Interviewer: The target is thioredoxin (TRX) from Mycoplasmopsis: MTKMFWRDAKSLYENPRNADSIFFILFVLENDLNSRLMKEIVSKVENYFNKYTIIKFIEIDAVESGLYQVPNTRFQVLETPTFCILKNNTVYNLGHNLYPKEILIDWLQEAIN

The starting minibinder is: MTIEELEEFAEEIAEFIVEMDDVDHSDEDAMEKIADKASEILEEIEEVLEESGGDSSPAVRKVLRQIRSLEDMIEHMLGYIEKRLRRSQ

Co-folded model of the target and the binder:
Amino acid sequence: MTKMFWRDAKSLYENPRNADSIFFILFVLENDLNSRLMKEIVSKVENYFNKYTIIKFIEIDAVESGLYQVPNTRFQVLETPTFCILKNNTVYNLGHNLYPKEILIDWLQEAIN
Amino acid sequence: MTIEELEEFAEEIAEFIVEMDDVDHSDEDAMEKIADKASEILEEIEEVLEESGGDSSPAVRKVLRQIRSLEDMIEHMLGYIEKRLRRSQ
Repeated sequence: MTKMFWRDAKSLYENPRNADSIFFILFVLENDLNSRLMKEIVSKVENYFNKYTIIKFIEIDAVESGLYQVPNTRFQVLETPTFCILKNNTVYNLGHNLYPKEILIDWLQEAIN
Repeated sequence: MTIEELEEFAEEIAEFIVEMDDVDHSDEDAMEKIADKASEILEEIEEVLEESGGDSSPAVRKVLRQIRSLEDMIEHMLGYIEKRLRRSQ
């Protein structure tokens, strides 16, 4: 996954040039066990899609994003880990806590199609 | 349990989740063994949650929420494993 500041991630997924790209954004905290575990799971998902350059895997520090525990936001980062799949600047999937790699792979395959 | 013991327990559960995620779905014996171990760990989790779920500090409550999330993950993965085992019968 590519770790970046939130403002840079926003610039990427909001850019119309990236409308055909799929963004997997994982919001984490460094000292959070479940965030660490989900990073391991997502690393395996990223390897599964290693030839699909249209899928961008982004890691965001939840506090740095300004979204952590802020109610009524688009990404609902109330706990960590939280992930979002974006297609054409639209939330395709949103998940909280831990998900198995098979579910994440299925959702990304659906987003590609 | 102390907060340190709860954190260590959560680490052990997370390590087991990685083990479950890596199991070879074509290896029936491995699938059965991981399912049995998952059931044992789920029972241990419930005992820990009952023992620790009373009046507790914010830090302990956070670790217990993490353990509940890990429990949910094991339950989901176990459901997939058991479904696959039944189809191979």

Designer: All structures and binding changes here are computed predictions, not measurements.

Interviewer: For binding to the target, is the A10L+A14K mutant an upgrade or a downgrade?

Designer: A large predicted downgrade. In the binder's first helix, Ala14 rests against target Leu33 and Ala10 grazes it. The mutant has no reliable placement, perhaps because that hydrophobic spot cannot accommodate the added bulk and charge.

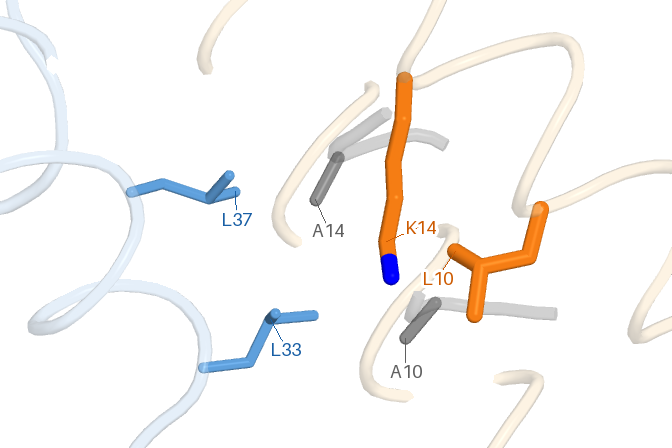
A10L+A14K beside target Leu33 and Leu37, with old side chains gray, new ones orange and target residues blue. Each close-up shows one of several predicted models, with close polar atoms joined by dashes; the text follows the consensus of the predictions, so the two can differ.

Interviewer: What would you expect from A10L alone?

Designer: Expect weaker binding. Leu10 packs against target Leu33, but binder Ile17 leaves target Leu37, and binder Asp21 trades its salt bridge to target Lys101 for a backbone hydrogen bond. The larger side chain may shift the helix.

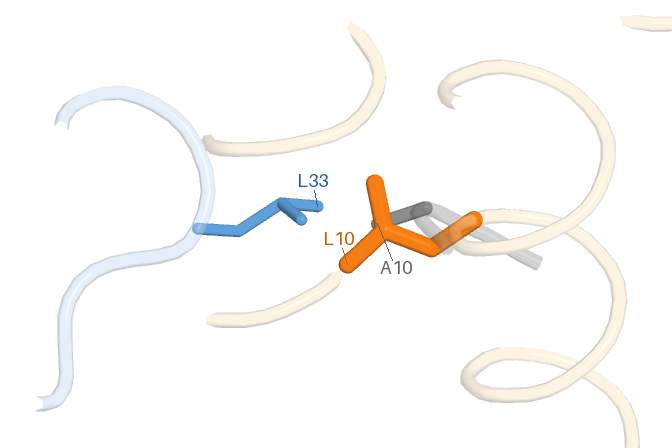
A10L beside target Leu33.

Interviewer: Is E11M+M73K harmful or helpful to the complex?

Designer: Very harmful in the prediction, with no dependable pose. Binder Glu11 ordinarily pairs with target Arg36, while Met73, in the third helix, lies against target Leu98, Tyr99 and Pro100. Removing the salt bridge or putting charge into that hydrophobic patch could be responsible.

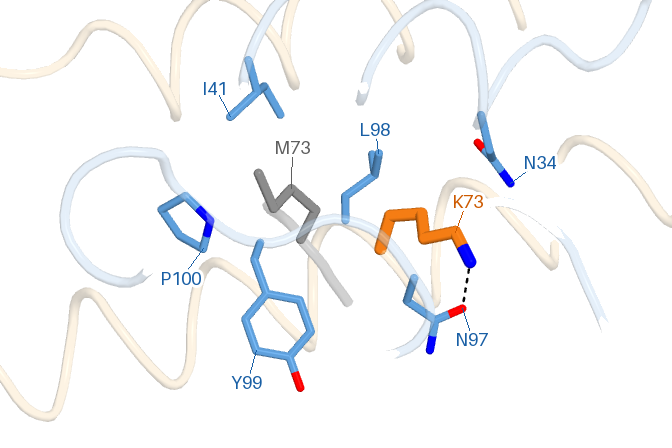
M73K with target Ile41, Leu98, Tyr99 and Pro100.

Interviewer: Is I17L+D21P an upgrade or a downgrade?

Designer: A steep downgrade, as modelled. Binder position 17 loses target Leu37, and Pro21 gives up aspartate's salt bridges to target Lys44 and Lys101. Neighbouring contacts rearrange and the link to target Arg36 breaks, suggesting a displaced first helix.

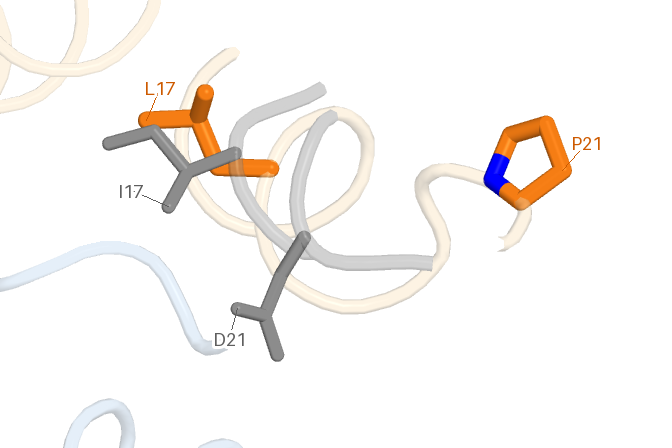
I17L+D21P, with the old binder laid onto the new pose.

Interviewer: What would you expect with S69K?

Designer: Weaker binding, by prediction. Ser69, in the binder's third helix, skims target Asn34, Asn97 and Leu98. Lysine reaches target Glu79 for a salt bridge, but the one between binder Asp21 and target Lys101 disappears. A new charge pair need not improve the whole interface.

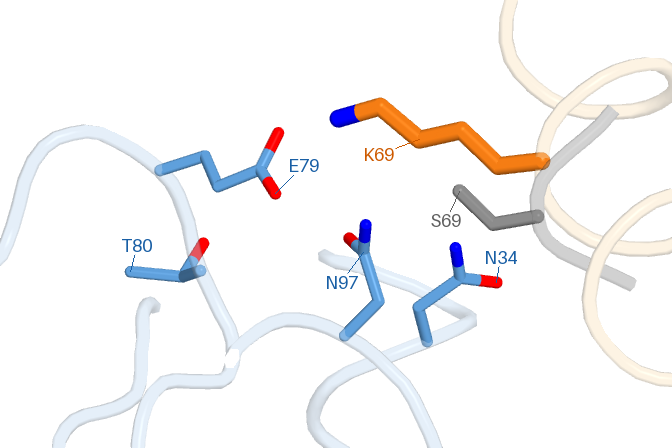
S69K with target Asn34, Glu79, Thr80 and Asn97.

Interviewer: Does A10G help or harm?

Designer: Neither; it is predicted to be roughly neutral. Glycine brushes target Leu33 just as alanine does, so the methyl group seems dispensable. The starting sequence remains the working design.

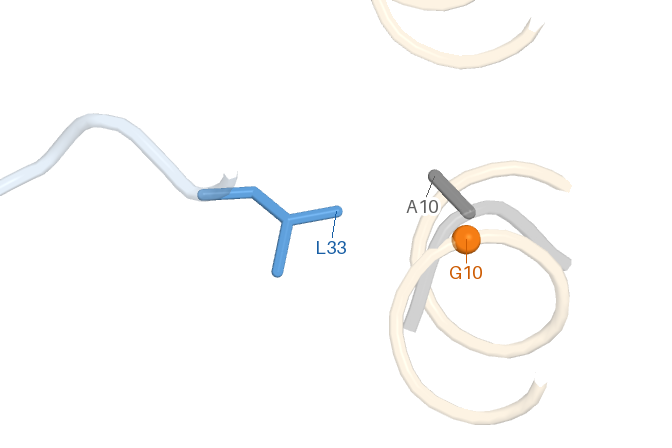
A10G beside target Leu33.

Interviewer: Is V18L+S26L a step up or down?

Designer: A predicted step up, and it becomes the working design. In the binder's first helix, Val18 hardly reaches target Leu37 and Glu40, whereas the longer leucine packs against both. Loop position 26 has no lasting contact either way, so Leu18 is the likelier contributor, though no mutant separates them.

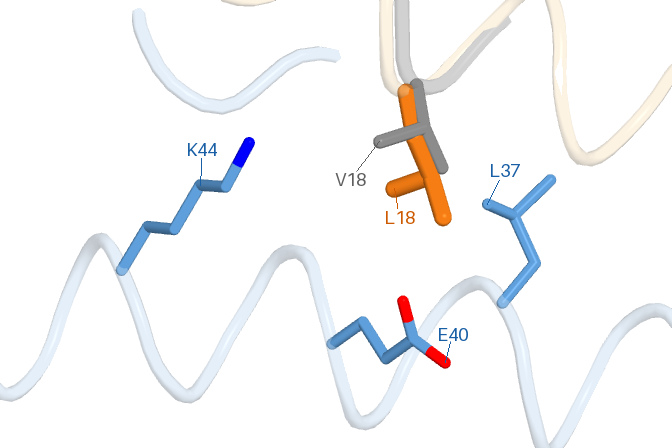
V18L with target Leu37, Glu40 and Lys44.

Interviewer: What should happen with A10E+A14Y?

Designer: Expect much weaker binding. Both binder alanines lightly touch target Leu33, and Ala14 also brushes target Leu37. The mutant finds no convincing pose, plausibly because a carboxylate and a large ring fit poorly against these leucines.

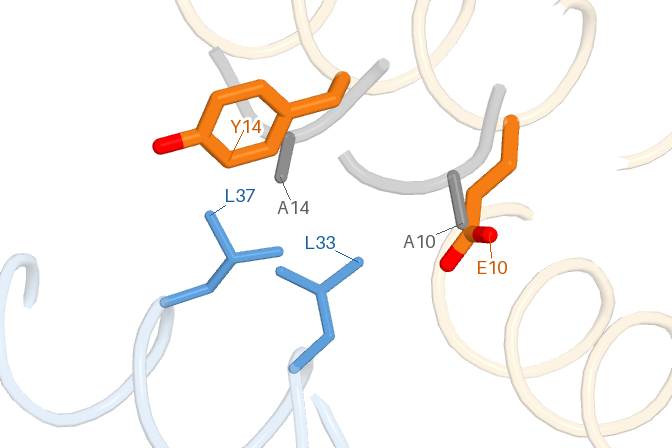
A10E+A14Y beside target Leu33 and Leu37.

Interviewer: Is E15P harmful or helpful?

Designer: Helpful, the prediction says, and it is carried forward. Neither residue contacts the target steadily, so the effect looks indirect. Binder Ala14 settles onto target Leu37, while binder Asp21 and Asp22 gain a hydrogen bond and a salt bridge, respectively, to target Lys101. Asp21 also escapes the like charge of target Glu102, although its bridge to target Lys44 goes, as does binder Leu70's contact with target Leu98. Proline often bends helices and may reshape the first one here.

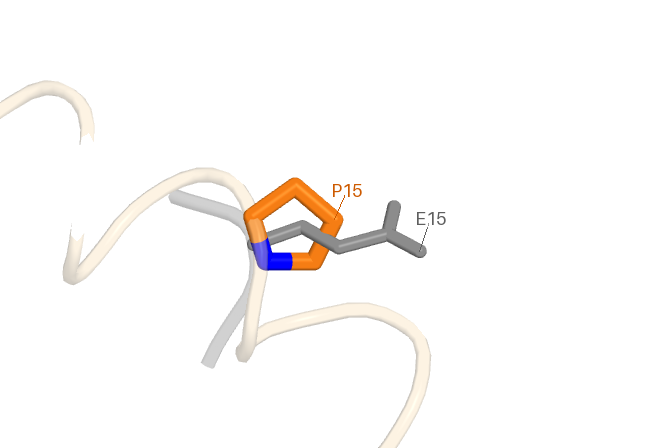
E15P in the binder.

Interviewer: Does I17S+D22F upgrade or downgrade the binder?

Designer: It is a severe predicted downgrade, without a trustworthy pose. Serine removes binder Ile17's hydrophobic bulk near target Leu37, and phenylalanine cannot reproduce the salt bridge from loop residue Asp22 to target Lys101. Either could matter.

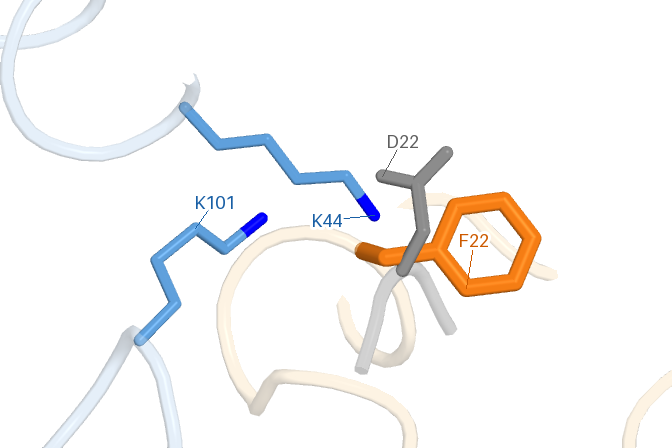
D22F laid onto the earlier design's pose, with target Lys44 and Lys101.

Interviewer: What would you expect from E11Y+I17Y?

Designer: Far weaker predicted binding, with no reliable placement. Tyrosine lacks the charge that pairs binder Glu11 with target Arg36, and a ring at binder position 17 may crowd the space near target Leu37.

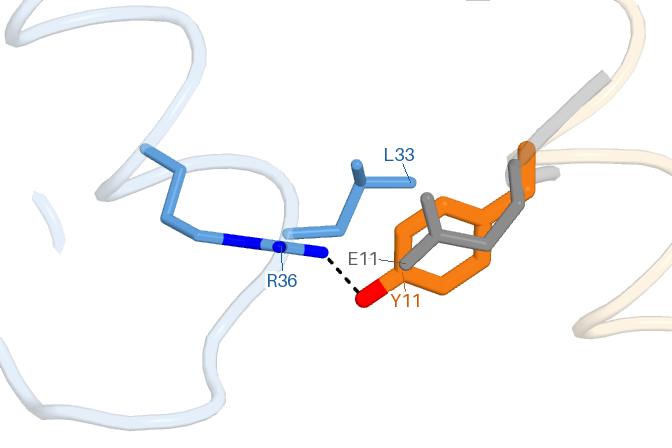
E11Y with target Leu33 and Arg36.

Interviewer: Does Q66N+H76Y harm or help?

Designer: It is predicted to help, and both third-helix replacements join the working design. The shorter Asn66 keeps glutamine's contacts with target Asp32 and Asn34 and adds a hydrogen bond to the latter. Tyr76 keeps histidine's packing against target Pro100, extends to Ile103, and hydrogen-bonds to target Glu102 in place of binder Tyr80. Binder Lys62 also engages target Asp32 and Thr80, and binder Ser69 bonds to target Asn97.

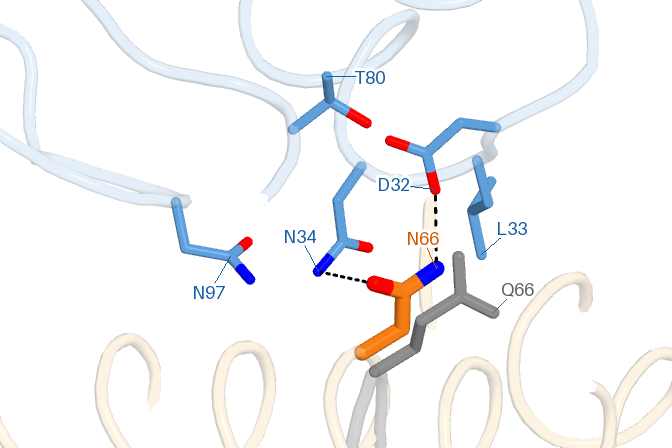
Q66N with target Asp32, Asn34, Thr80 and Asn97.

Interviewer: Is K62N+M73L an upgrade or a downgrade?

Designer: A computed downgrade. Asn62 loses lysine's salt bridge to target Asp32 and hydrogen bond to the target's Thr80 backbone. Leu73 retains target Leu98 and Pro100 but misses Ile41 and Tyr99. Both positions may need the longer reach.

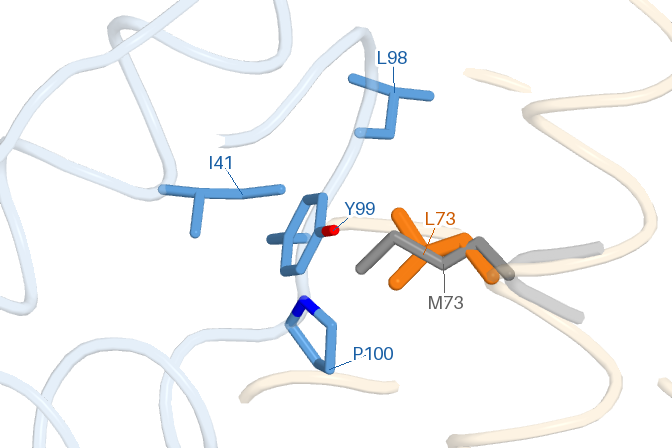
M73L with target Ile41, Leu98, Tyr99 and Pro100.

Interviewer: What would V63A+S69A do?

Designer: Expect roughly unchanged binding, so the working design stays. Binder position 63 has no stable target contact. Ala69 still rests against target Asn97, and serine's hydrogen bonds to that residue and the target's Leu98 backbone seem to add little.

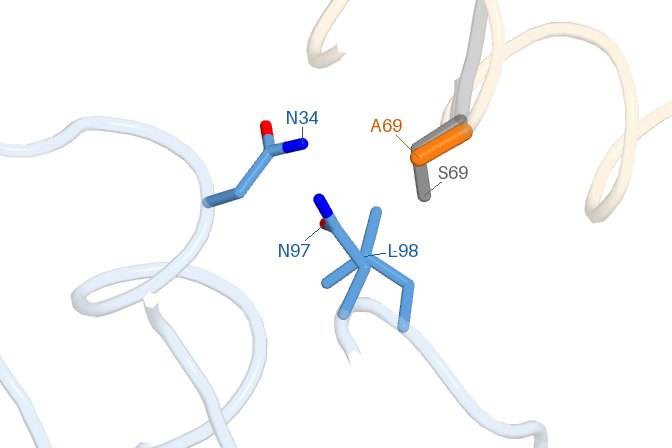
S69A with target Asn34, Asn97 and Leu98.

Interviewer: Is A10D+Y76L helpful or harmful?

Designer: Very harmful, as modelled. Asp10 puts charge beside target Leu33, while Leu76 keeps target Pro100 but loses Ile103 and Glu102. Hydrogen bonds from binder Lys62 and Asn66 also drop away. The replacements' separate shares are unclear.

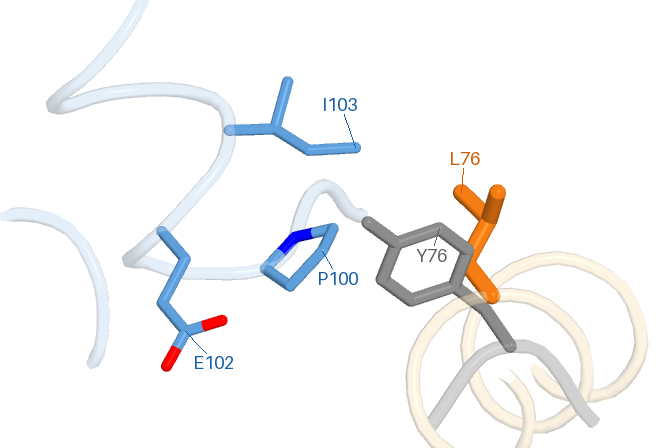
Y76L with target Pro100, Glu102 and Ile103.

Interviewer: Is N66Q+Y76F a step up or down?

Designer: A predicted step down. Phe76 preserves the packing against target Pro100 and Ile103 but has no hydroxyl for Glu102. Gln66 loses the hydrogen bonds to target Asn34, and binder Lys62 and Ser69 lose polar contacts too, suggesting that this network depends on close spacing.

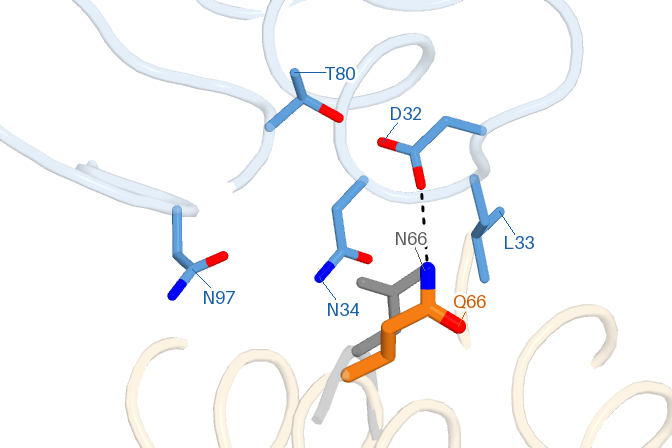
N66Q with target Asp32, Asn34, Thr80 and Asn97.

Interviewer: What do you expect of A10L+R65K?

Designer: Weaker predicted binding. Leu10 presses against target Leu33, and Lys65, in the third helix, turns arginine's faint contact with target Glu79 into a salt bridge. However, binder Tyr76 loses its bond to target Glu102. Since A10L alone is unfavourable in the starting design, it is the likelier cause.

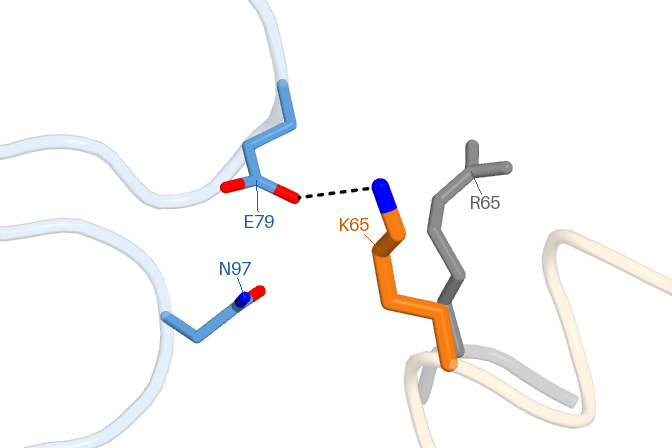
R65K with target Glu79 and Asn97.

Interviewer: Does D21H+D24P help or harm?

Designer: It harms the modelled complex. His21 adds packing against target Ile41 and Lys44, and Pro24, in the binder's loop, grazes target Glu102. But binder Leu18, Asp22 and Met73 lose links to target Lys44, Lys101 and Ile41, respectively. The ring may displace its neighbours, or proline may constrain the loop.

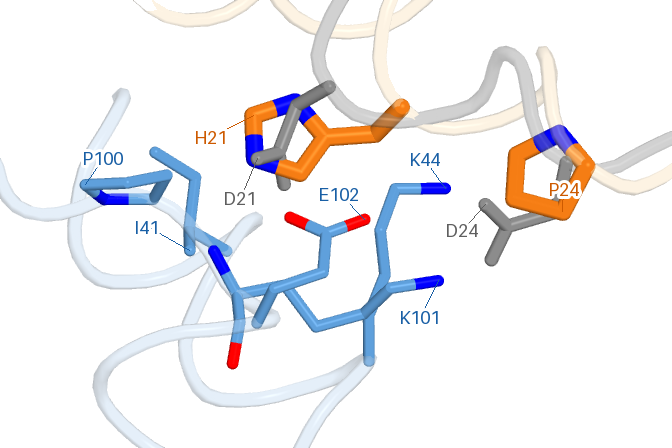
D21H+D24P with target Ile41, Lys44, Lys101 and Glu102.

Interviewer: Is R65K+S69A an upgrade or a downgrade?

Designer: Neither; a predicted sideways move, and it is not kept. Lys65, like arginine, only skims target Glu79 and Asn97 here. Ala69 stays against target Asn97, again giving up serine's hydrogen bonds at little apparent cost.

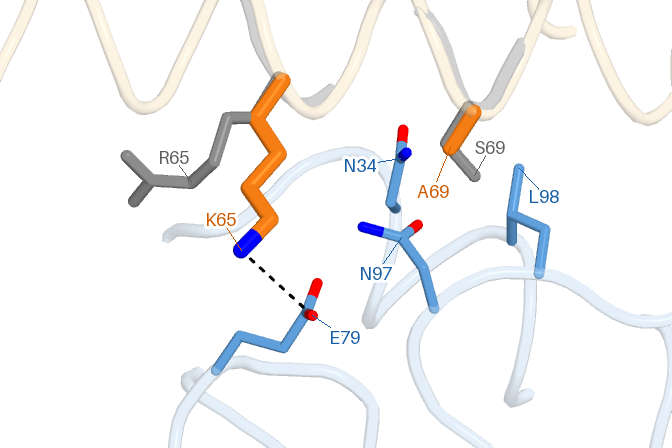
R65K+S69A with target Asn34, Glu79, Asn97 and Leu98.

Interviewer: Which design comes out best?

Designer: The one carrying E15P+V18L+S26L+Q66N+H76Y, predicted to be far better than the start, with a confidently modelled interface: MTIEELEEFAEEIAPFILEMDDVDHLDEDAMEKIADKASEILEEIEEVLEESGGDSSPAVRKVLRNIRSLEDMIEYMLGYIEKRLRRSQ

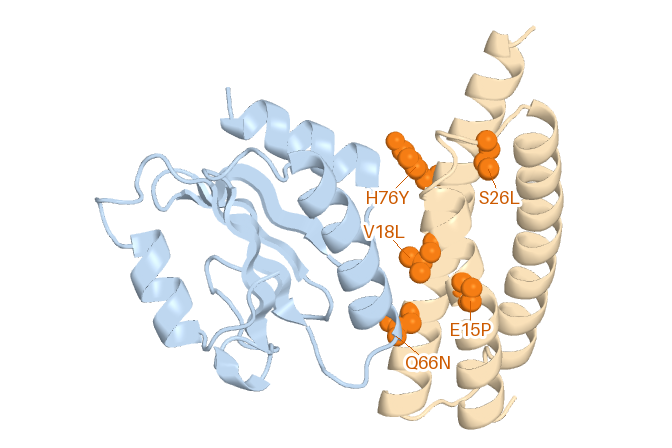
The final complex, with the target pale blue, the binder pale orange and side chains that differ from the start as orange spheres.

Interviewer: What does this target want from a binder?

Designer: The predictions favor hydrophobic packing bordered by matched polar groups. On the binder's first helix, that means small residues at 10 and 14 beside target Leu33, and leucine at 18 reaching target Leu37 and Glu40. Acidic residues at binder positions 11, 21 and 22 face target Arg36 and Lys101, and proline at 15 appears to help indirectly.

On the third helix, they favor flexible Met73 against target Ile41, Leu98, Tyr99 and Pro100, with Tyr76 offering a ring to target Pro100 and Ile103 and a hydroxyl to Glu102. Binder Lys62 and Asn66 supply a positive charge and a short amide for target Asp32 and Asn34, while serine or alanine suffices at 69.

They disfavor leucine at binder position 10 and lysine at 69. Paired replacements also warn, less specifically, against charge at 10 or 73, bulk at 14, and giving up the acidic contacts or Ile17. An added contact is worth little if it unsettles those already there.